Side-chain swaps in a minibinder against ADP-ribose pyrophosphatase

The surface this binder covered on ADP-ribose pyrophosphatase was made of a short helix near the C-terminus, the loop following it, and some neighboring strands. It mixed exposed hydrophobic side chains with acidic and basic ones. All structures and outcomes here came from computational prediction, and none was verified in the lab.

Target sequence: MTLRIKPRAASSAIVRNGDRLLLVRRINPPSKDMFAFPGGRAEEGETPDETALRELHEETGIIARRPQLFATYDLPTRDAKGVLTSHYFLSVFTVETDADPLVTVGDDAADAGWYTLAEIRLLPAPESVVECAERLLA

Starting binder, 83 residues: GRDRPSREEVQKLMSAFKKENPELFPKDTKEGREAFREFIRILANGLNLESLKIDAKDYRKLSFKERASIIGRAVEERLAKER

A model of the two together, with the target as the first chain:
């Protein structure tokens, strides 16, 4: 029996400092040890930009401003039998911060760090993260 | 010269590095996170074989396990200098 999964809204935030972008390492399955921009699922009533700013603050302690939509991704996930197991519509925002923002890792991330494009290309990261980094830093 | 592995090679080196450096990869520690970041930086910039006095032809004959050990020593040296 195939369950119908409605796409769920998610947002992420790109924080740039010079030639580096802020990425977090996930600590929970199924994406354990994958690197991504700070982000997560929308809460009831949130707009995509509100989701991006809230998740950034929750995961990293950063309070940011002026989110601007940078990219969107339609992200269905299927198991080996082709059955849809999750489906997200991801909105990715660039944001502005004070210079040299302090990062405090929240409970949902194992680590946060600043990475160059060369490093991002080598990290275990979703294609969307690499694509965004290519557009911003290349 | 410098040795710049492909993304596929990085995955194999990562697996070998974790196996060869269990003291650096306990569950989710500050030391482990620092070691991982230095590992990635070395691979992204390219391992400087000349500064390590390693012949490139000899290096390329090594298994991923052996290469991971060399990279691990480079990681430890960098972390020690930062302290």
């Amino acid at each position: 029996m195939t369950l119908r999964i409605k796409p769920r809204a998610a947002s992420s935030a790109i924080v740039r400092n010079g030639d580096r972008l802020l990425l977090v390492r996930r600590i929970n399955p199924p994406s354990k040890d994958m690197f991504a921009f700070p982000g997560g699922r929308a809460e009831e009533g949130e707009t995509p930009d509100e989701t991006a700013l809230r998740e950034l603050h929750e995961e990293t302690g950063i309070i940011a401003r002026r989110p601007q939509l940078f990219a969107t991704y339609d992200l269905p996930t299927r198991d080996a039998k082709g059955v849809l197991t999750s489906h997200y519509f991801l909105s990715v925002f660039t944001v502005e911060t004070d210079a040299d923002p302090l990062v405090t890792v929240g409970d949902d991330a194992a680590d946060a760090g600043w990475y160059t494009l060369a490093e991002i290309r080598l990290l275990p990261a979703p294609e969307s993260v690499v694509e965004c980094a290519e557009r911003l830093l290349a | 010269g410098r040795d710049r592995p492909s993304r596929e090679e990085v995955q194999k080196l990562m697996s070998a590095f974790k196996k060869e450096n269990p003291e650096l990869f306990p569950k989710d520690t500050k030391e482990g996170r620092e070691a991982f970041r230095e590992f990635i930086r070395i691979l992204a910039n390219g391992l400087n074989l000349e500064s390590l006095k390693i012949d490139a032809k000899d290096y390329r004959k090594l298994s991923f396990k052996e290469r991971a050990s060399i990279i691990g020593r480079a990681v430890e040296e960098r972390l020690a200098k930062e302290r």

At the start, the binder's first helix met target Arg121 and Leu122. Its second helix ran across target Phe35, Asp111, Tyr115, Ala118, Glu119 and Leu123, and Asp28 in the binder's connecting loop paired with target Arg25. Every swap below was in the binder, and each mutant was built on and compared with the baseline, meaning the best design up to that point.

Mutant 1. Pro5Val changed a loop residue just ahead of the first helix, where the proline had no lasting contact with the target. The modelled interaction got weaker, so the starting design remained the baseline. The valine only grazed target Leu122, which does not explain the loss. Proline restricts the backbone, and that stiffness may have helped set up the start of the helix.

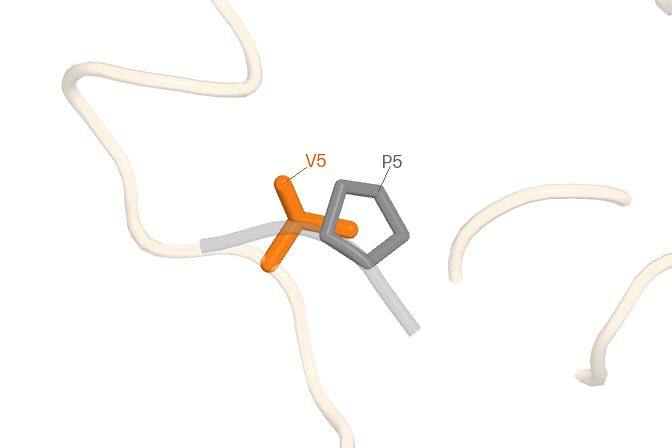
Pro5Val, with no target residue near enough to draw; in the close-ups the old side chain is gray, the new one orange and target residues blue. Each close-up shows one of several predicted models, with close polar atoms joined by dashes; the description keeps to bonds found in a majority of the models.

Mutant 2. Arg33Asn, in the second helix, replaced an arginine that lay against target Asp111 and formed a salt bridge with it. The calculation favored the swap, and it was carried forward. Asn33 still rested on Asp111, and it hydrogen bonded to target Arg25 and the backbone of target Ala110. A short, neutral amide can both donate and accept hydrogen bonds, which probably suited a spot bordered by both charges better than a long cation did.

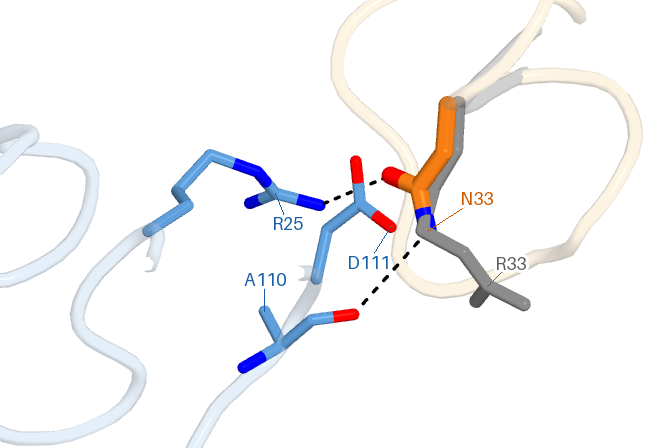
Arg33Asn with target Arg25, Ala110 and Asp111.

Mutant 3. Pro26Met, Arg37Asn and Ala44Glu went in together. Pro26, in the loop, had no consistent target contact. In the second helix, Arg37 paired with target Asp111 and leaned on Tyr115, while Ala44 sat against target Ala118 and Glu119. The modelled interface deteriorated severely, and the mutant was dropped. The binder could not be placed reliably, so there were no new contacts to read. Losing the Arg37 salt bridge and putting an acid beside Glu119 were both plausible causes, but their effects could not be separated.

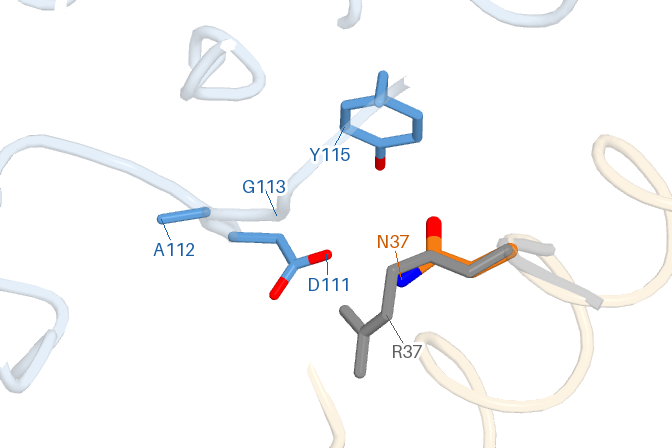
Arg37Asn, overlaid on the earlier design's pose, with target Asp111, Ala112, Gly113 and Tyr115.

Mutant 4. Ala44Asn was a single swap of the methyl group that nestled against target Ala118 and Glu119. It was far inferior by the score, and the baseline stood. Again no trustworthy binding pose emerged. The likely reason was that the two helices approached too closely here to accommodate a larger, polar side chain.

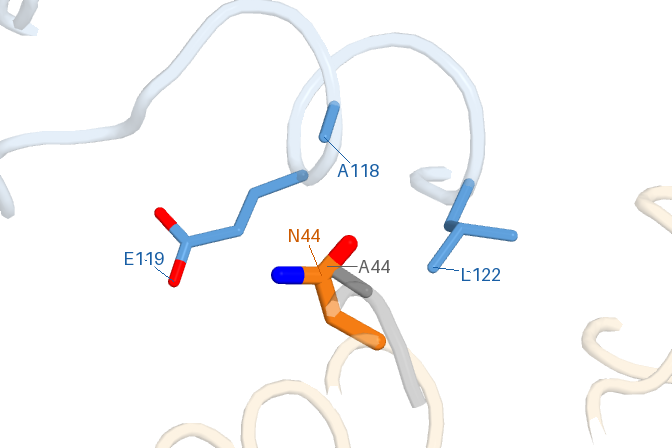
Ala44Asn with target Ala118, Glu119 and Leu122.

Mutant 5. This one combined Val10Ala, Ile40Leu and Glu82Gln. Val10, in the first helix, touched target Leu122; Ile40, in the second, touched target Glu119 and Leu123; and Glu82, in the fourth, made no regular contact. The modelled interaction got much stronger, and all three swaps entered the baseline. Ala10 still met Leu122, Leu40 additionally reached target Tyr115 and Leu122, and Gln82 stayed out of the interface. Binder Arg7 also settled against target Arg121 and Leu122 and hydrogen bonded to the backbone of Ala125. A smaller residue at 10 may have let the first helix sit closer, though no swap could be credited individually.

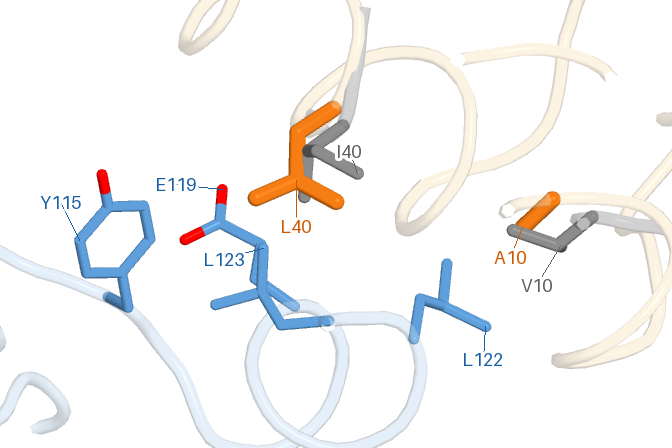
Ile40Leu and Val10Ala with target Tyr115, Glu119, Leu122 and Leu123.

Mutant 6. Pro26Ala altered the loop proline that had no persistent contact with the target. It was predicted to stabilize the complex and became part of the baseline. Ala26 made no steady contact either, and the only new feature was binder Lys18 coming near target Arg25, a like-charge pairing. The contacts therefore did not account for the gain, although a more adaptable loop was one possibility.

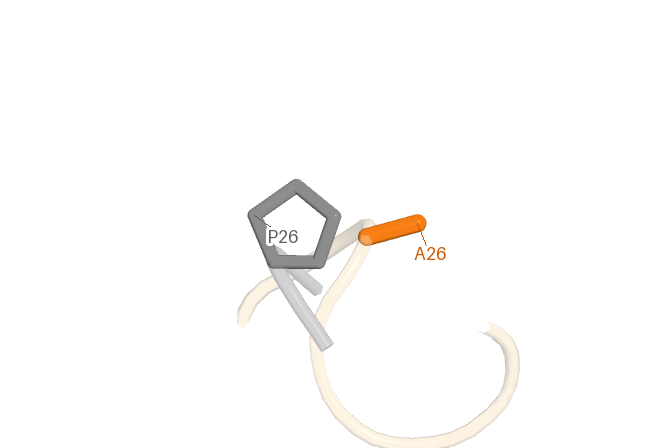
Pro26Ala, with no target residue within drawing range.

Mutant 7. Arg7Lys, in the first helix, replaced a side chain that lay along target Arg121 and Leu122 and hydrogen bonded to the backbone of Leu123 and Ala125. The score was essentially unchanged, and the baseline kept its arginine. Lys7 retained only the contact with Leu122. This suggested that the arginine's hydrogen bonds contributed little, perhaps because water could satisfy those backbone groups about as well.

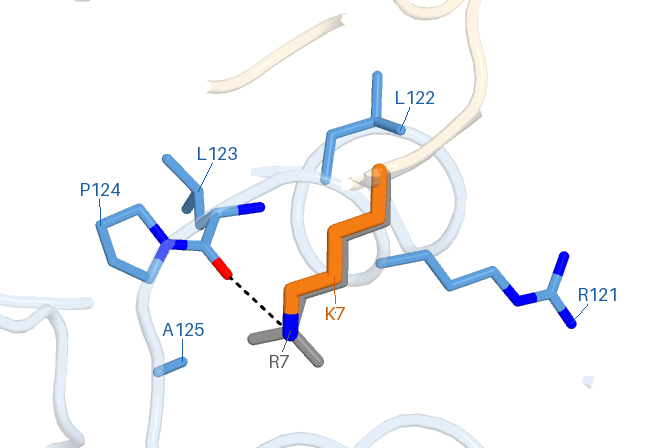
Arg7Lys with target Arg121, Leu122, Leu123, Pro124 and Ala125.

Mutant 8. Leu40Ile restored the original residue where leucine touched target Tyr115, Glu119, Leu122 and Leu123. The calculation neither favored nor disfavored it, so Leu40 stayed. Ile40 kept those contacts except for Leu122. Elsewhere, binder Phe36 lost touch with target Leu123, and binder Lys18 gained a salt bridge to target Asp33. Either isomer apparently filled this hydrophobic patch adequately, which argued against Ile40Leu being the main source of the gain in mutant 5.

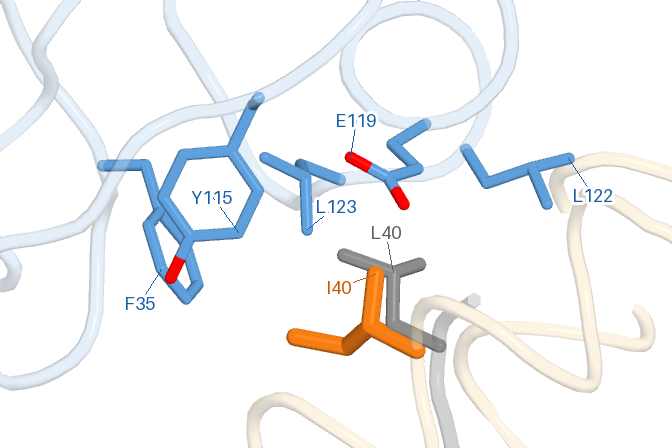
Leu40Ile with target Phe35, Tyr115, Glu119, Leu122 and Leu123.

Mutant 9. Phe36Asn, Arg41Gln and Ala44Gly all fell in the second helix. Phe36 had rested on target Phe35 and Leu123, Arg41 had formed a salt bridge with target Glu119 while lying near target Arg20, and Ala44 had met target Ala118 and Glu119. The set was strongly disfavored by the calculation and was discarded. All three new residues only brushed the target, and binder Leu40 lost its contact with target Leu122. Removing an aromatic ring, a charge pair and a helix-favoring methyl probably loosened the whole face, in unknown shares.

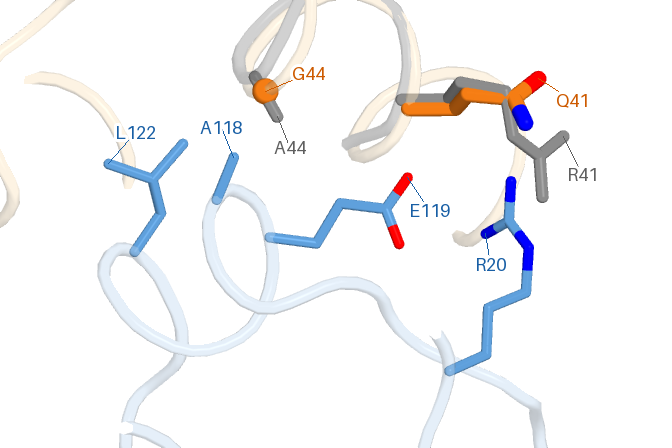
Ala44Gly and Arg41Gln with target Arg20, Ala118, Glu119 and Leu122.

Mutant 10. Arg7Tyr put an aromatic ring in place of the arginine that touched target Arg121 and Leu122 and bonded to the loop backbone beyond them. The modelled interaction held about level, and the swap was not adopted. Like lysine, tyrosine kept just the Leu122 contact, and binder Lys18 was no longer close to target Arg25. Position 7 seemed to need neither a positive charge nor those hydrogen bonds.

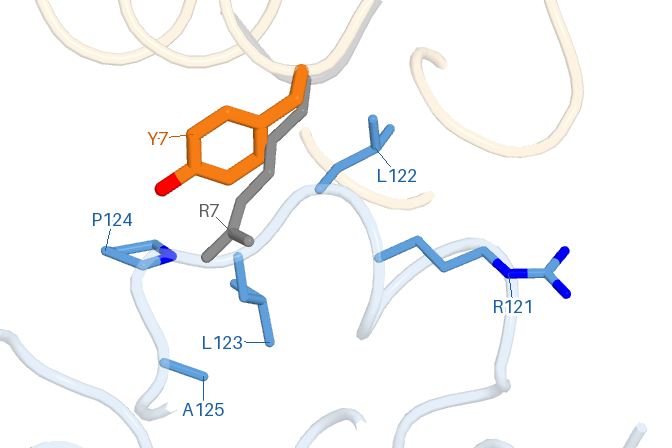
Arg7Tyr with target Arg121, Leu122, Leu123, Pro124 and Ala125.

Mutant 11. Arg41Asp reversed the charge of the residue that paired with target Glu119 and sat near target Arg20. It was predicted to destabilize the complex, leaving the baseline as it was. Asp41 now lay close to Glu119, so an attraction had become a repulsion. The acid formed no compensating pair with Arg20, suggesting that Glu119 set the charge preference here.

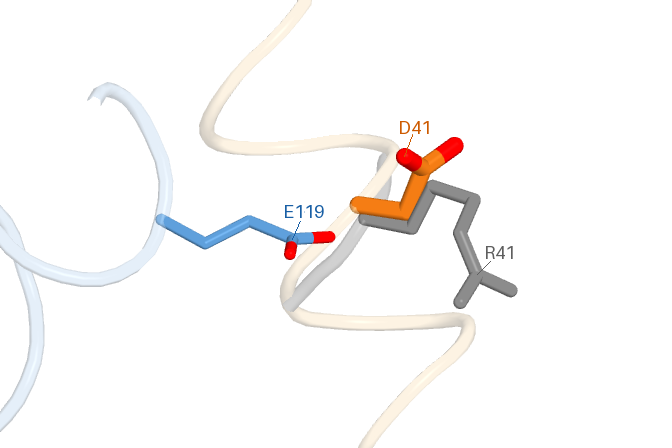
Arg41Asp with target Glu119.

Mutant 12. Ala10Arg lengthened the small first-helix residue that sat against target Leu122. The modelled interaction got far weaker, and alanine was retained. Arg10 still touched Leu122, but its neighbors suffered: binder Arg7 lost its contact with Leu122 and its hydrogen bond to the Leu123 backbone, and binder Gln11 lost its bond to the Leu122 backbone. The bulky, charged side chain probably propped the helix away from the target.

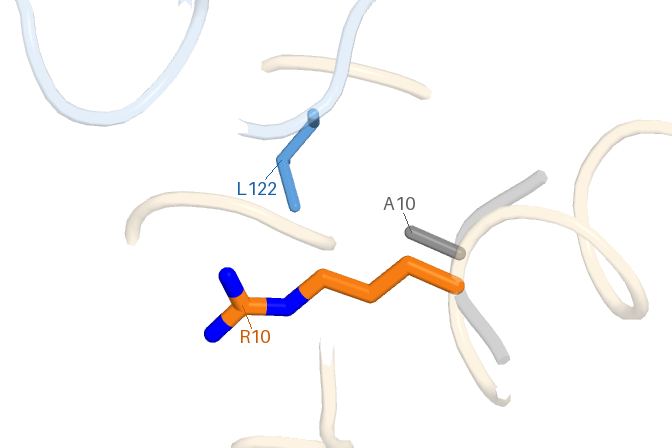
Ala10Arg with target Leu122.

Mutant 13. Leu40Val shortened the side chain spanning target Tyr115, Glu119, Leu122 and Leu123. By the score it was roughly a tie, and the baseline did not change. Val40 reached only Glu119 and Leu123, and binder Phe36 came off target Leu123, while binder Met14 picked up target Leu122. That small rearrangement may have made up for the missing carbon.

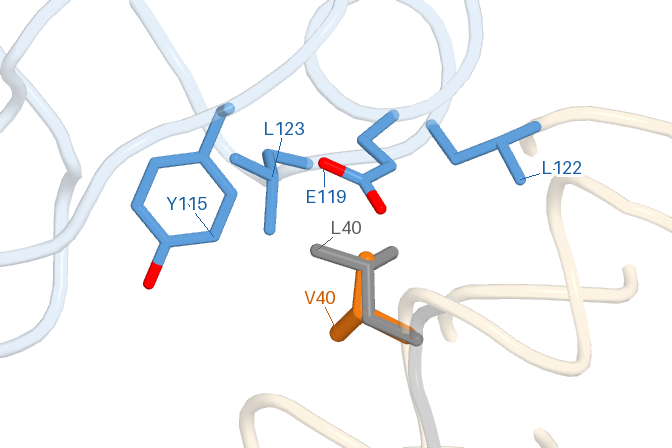
Leu40Val with target Tyr115, Glu119, Leu122 and Leu123.

Mutant 14. Leu43Lys changed a second-helix leucine that had only glancing contact with target Leu122. The modelled interface deteriorated sharply, so Leu43 was kept. Lys43 was just as marginal a contact, yet binder Arg7 lost its hold on target Arg121, Leu122 and the Leu123 backbone. Since the damage appeared on the other helix, Leu43 probably helped hold the two helices together, a job poorly suited to a charged residue.

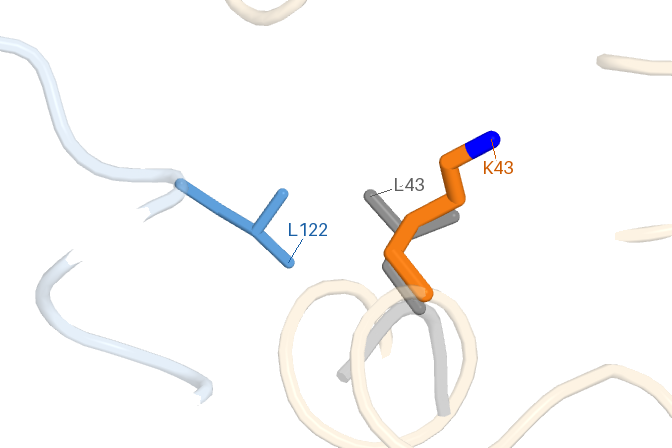
Leu43Lys with target Leu122.

Mutant 15. Arg7Phe, Gln11Arg and Ala44Ile were made at once. Arg7 had engaged target Arg121, Leu122 and the following loop, Gln11 had hydrogen bonded to the backbone of target Leu122 and Leu123, and Ala44 had fitted against target Ala118 and Glu119. The combination was heavily disfavored and was set aside. The prediction gave no dependable placement for the binder. Given that position 7 had accepted tyrosine and position 44 had not accepted asparagine, crowding by Ile44 was a reasonable suspect, as was the loss of Gln11.

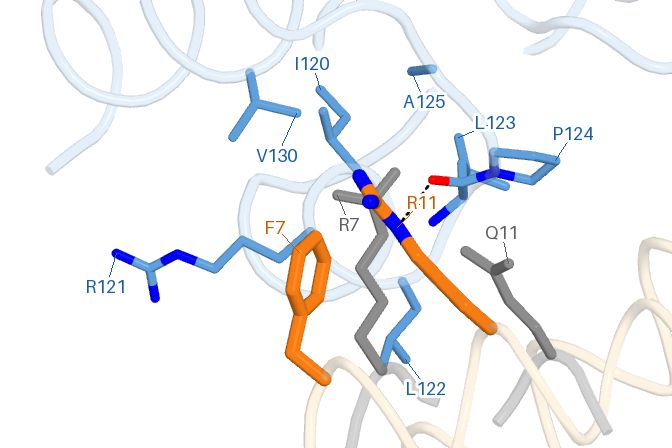
Arg7Phe and Gln11Arg with target Ile120 through Ala125, and Val130.

Mutant 16. Asn33Arg, Leu40Trp and Arg41Ile changed the second helix. Asn33 had hydrogen bonded to target Arg25, Asp111 and the Ala110 backbone, Leu40 had covered target Tyr115, Glu119, Leu122 and Leu123, and Arg41 had paired with target Glu119. This mutant was predicted to destabilize the complex greatly and was not kept. Arg33 lay against target Ile27 and Asp111 without those hydrogen bonds, Trp40 touched target Leu122, Leu123 and Pro124, and Ile41 hardly reached Glu119. Binder Arg7 and Gln11 also lost contacts. New ones from binder Lys18, Asp28 and Phe36 suggested that the binder had shifted, perhaps around the large tryptophan, though the swaps at 33 and 41 could also have contributed.

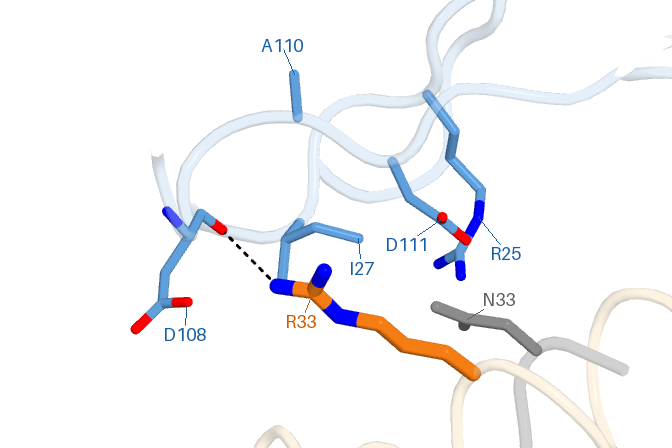
Asn33Arg with target Arg25, Ile27, Asp108, Ala110 and Asp111.

The best design overall was mutant 6, carrying Val10Ala, Pro26Ala, Arg33Asn, Ile40Leu and Glu82Gln. It was far superior to the start by the score, and its interface was predicted with confidence.

Final binder: GRDRPSREEAQKLMSAFKKENPELFAKDTKEGNEAFREFLRILANGLNLESLKIDAKDYRKLSFKERASIIGRAVEERLAKQR

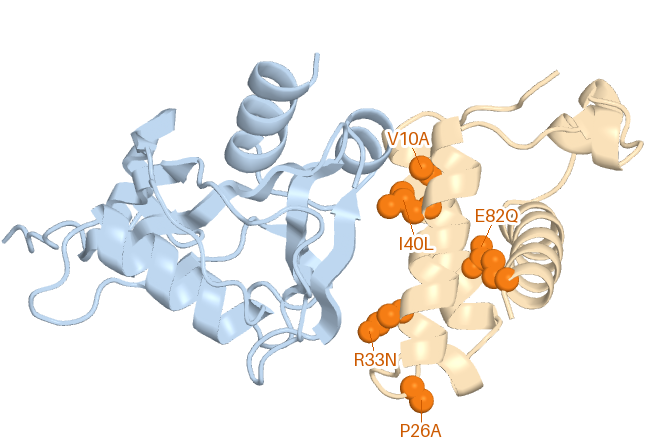
The whole final complex, with the target pale blue, the binder pale orange and the side chains that differ from the start as orange spheres.

Taken together, the predictions favored a close hydrophobic fit around target Leu122 and Leu123. That meant a small residue at binder position 10, a medium aliphatic one at 40 (leucine, isoleucine or valine), leucine behind the interface at 43, and alanine at 44 against target Ala118 and Glu119. Around this center, they preferred asparagine to arginine at 33, between target Arg25 and Asp111, and arginine to aspartate at 41, facing target Glu119. Binder Gln11, Phe36 and Arg37 supplied backbone hydrogen bonds, aromatic contact and a salt bridge respectively, and looked worth keeping, although each was only changed alongside other swaps. Position 7 was permissive, and away from direct contact the calculation preferred proline at 5 and alanine at 26. The things to avoid, by these predictions, were a long charged side chain at 10, extra bulk at 44, lysine at 43 and an acid beside target Glu119.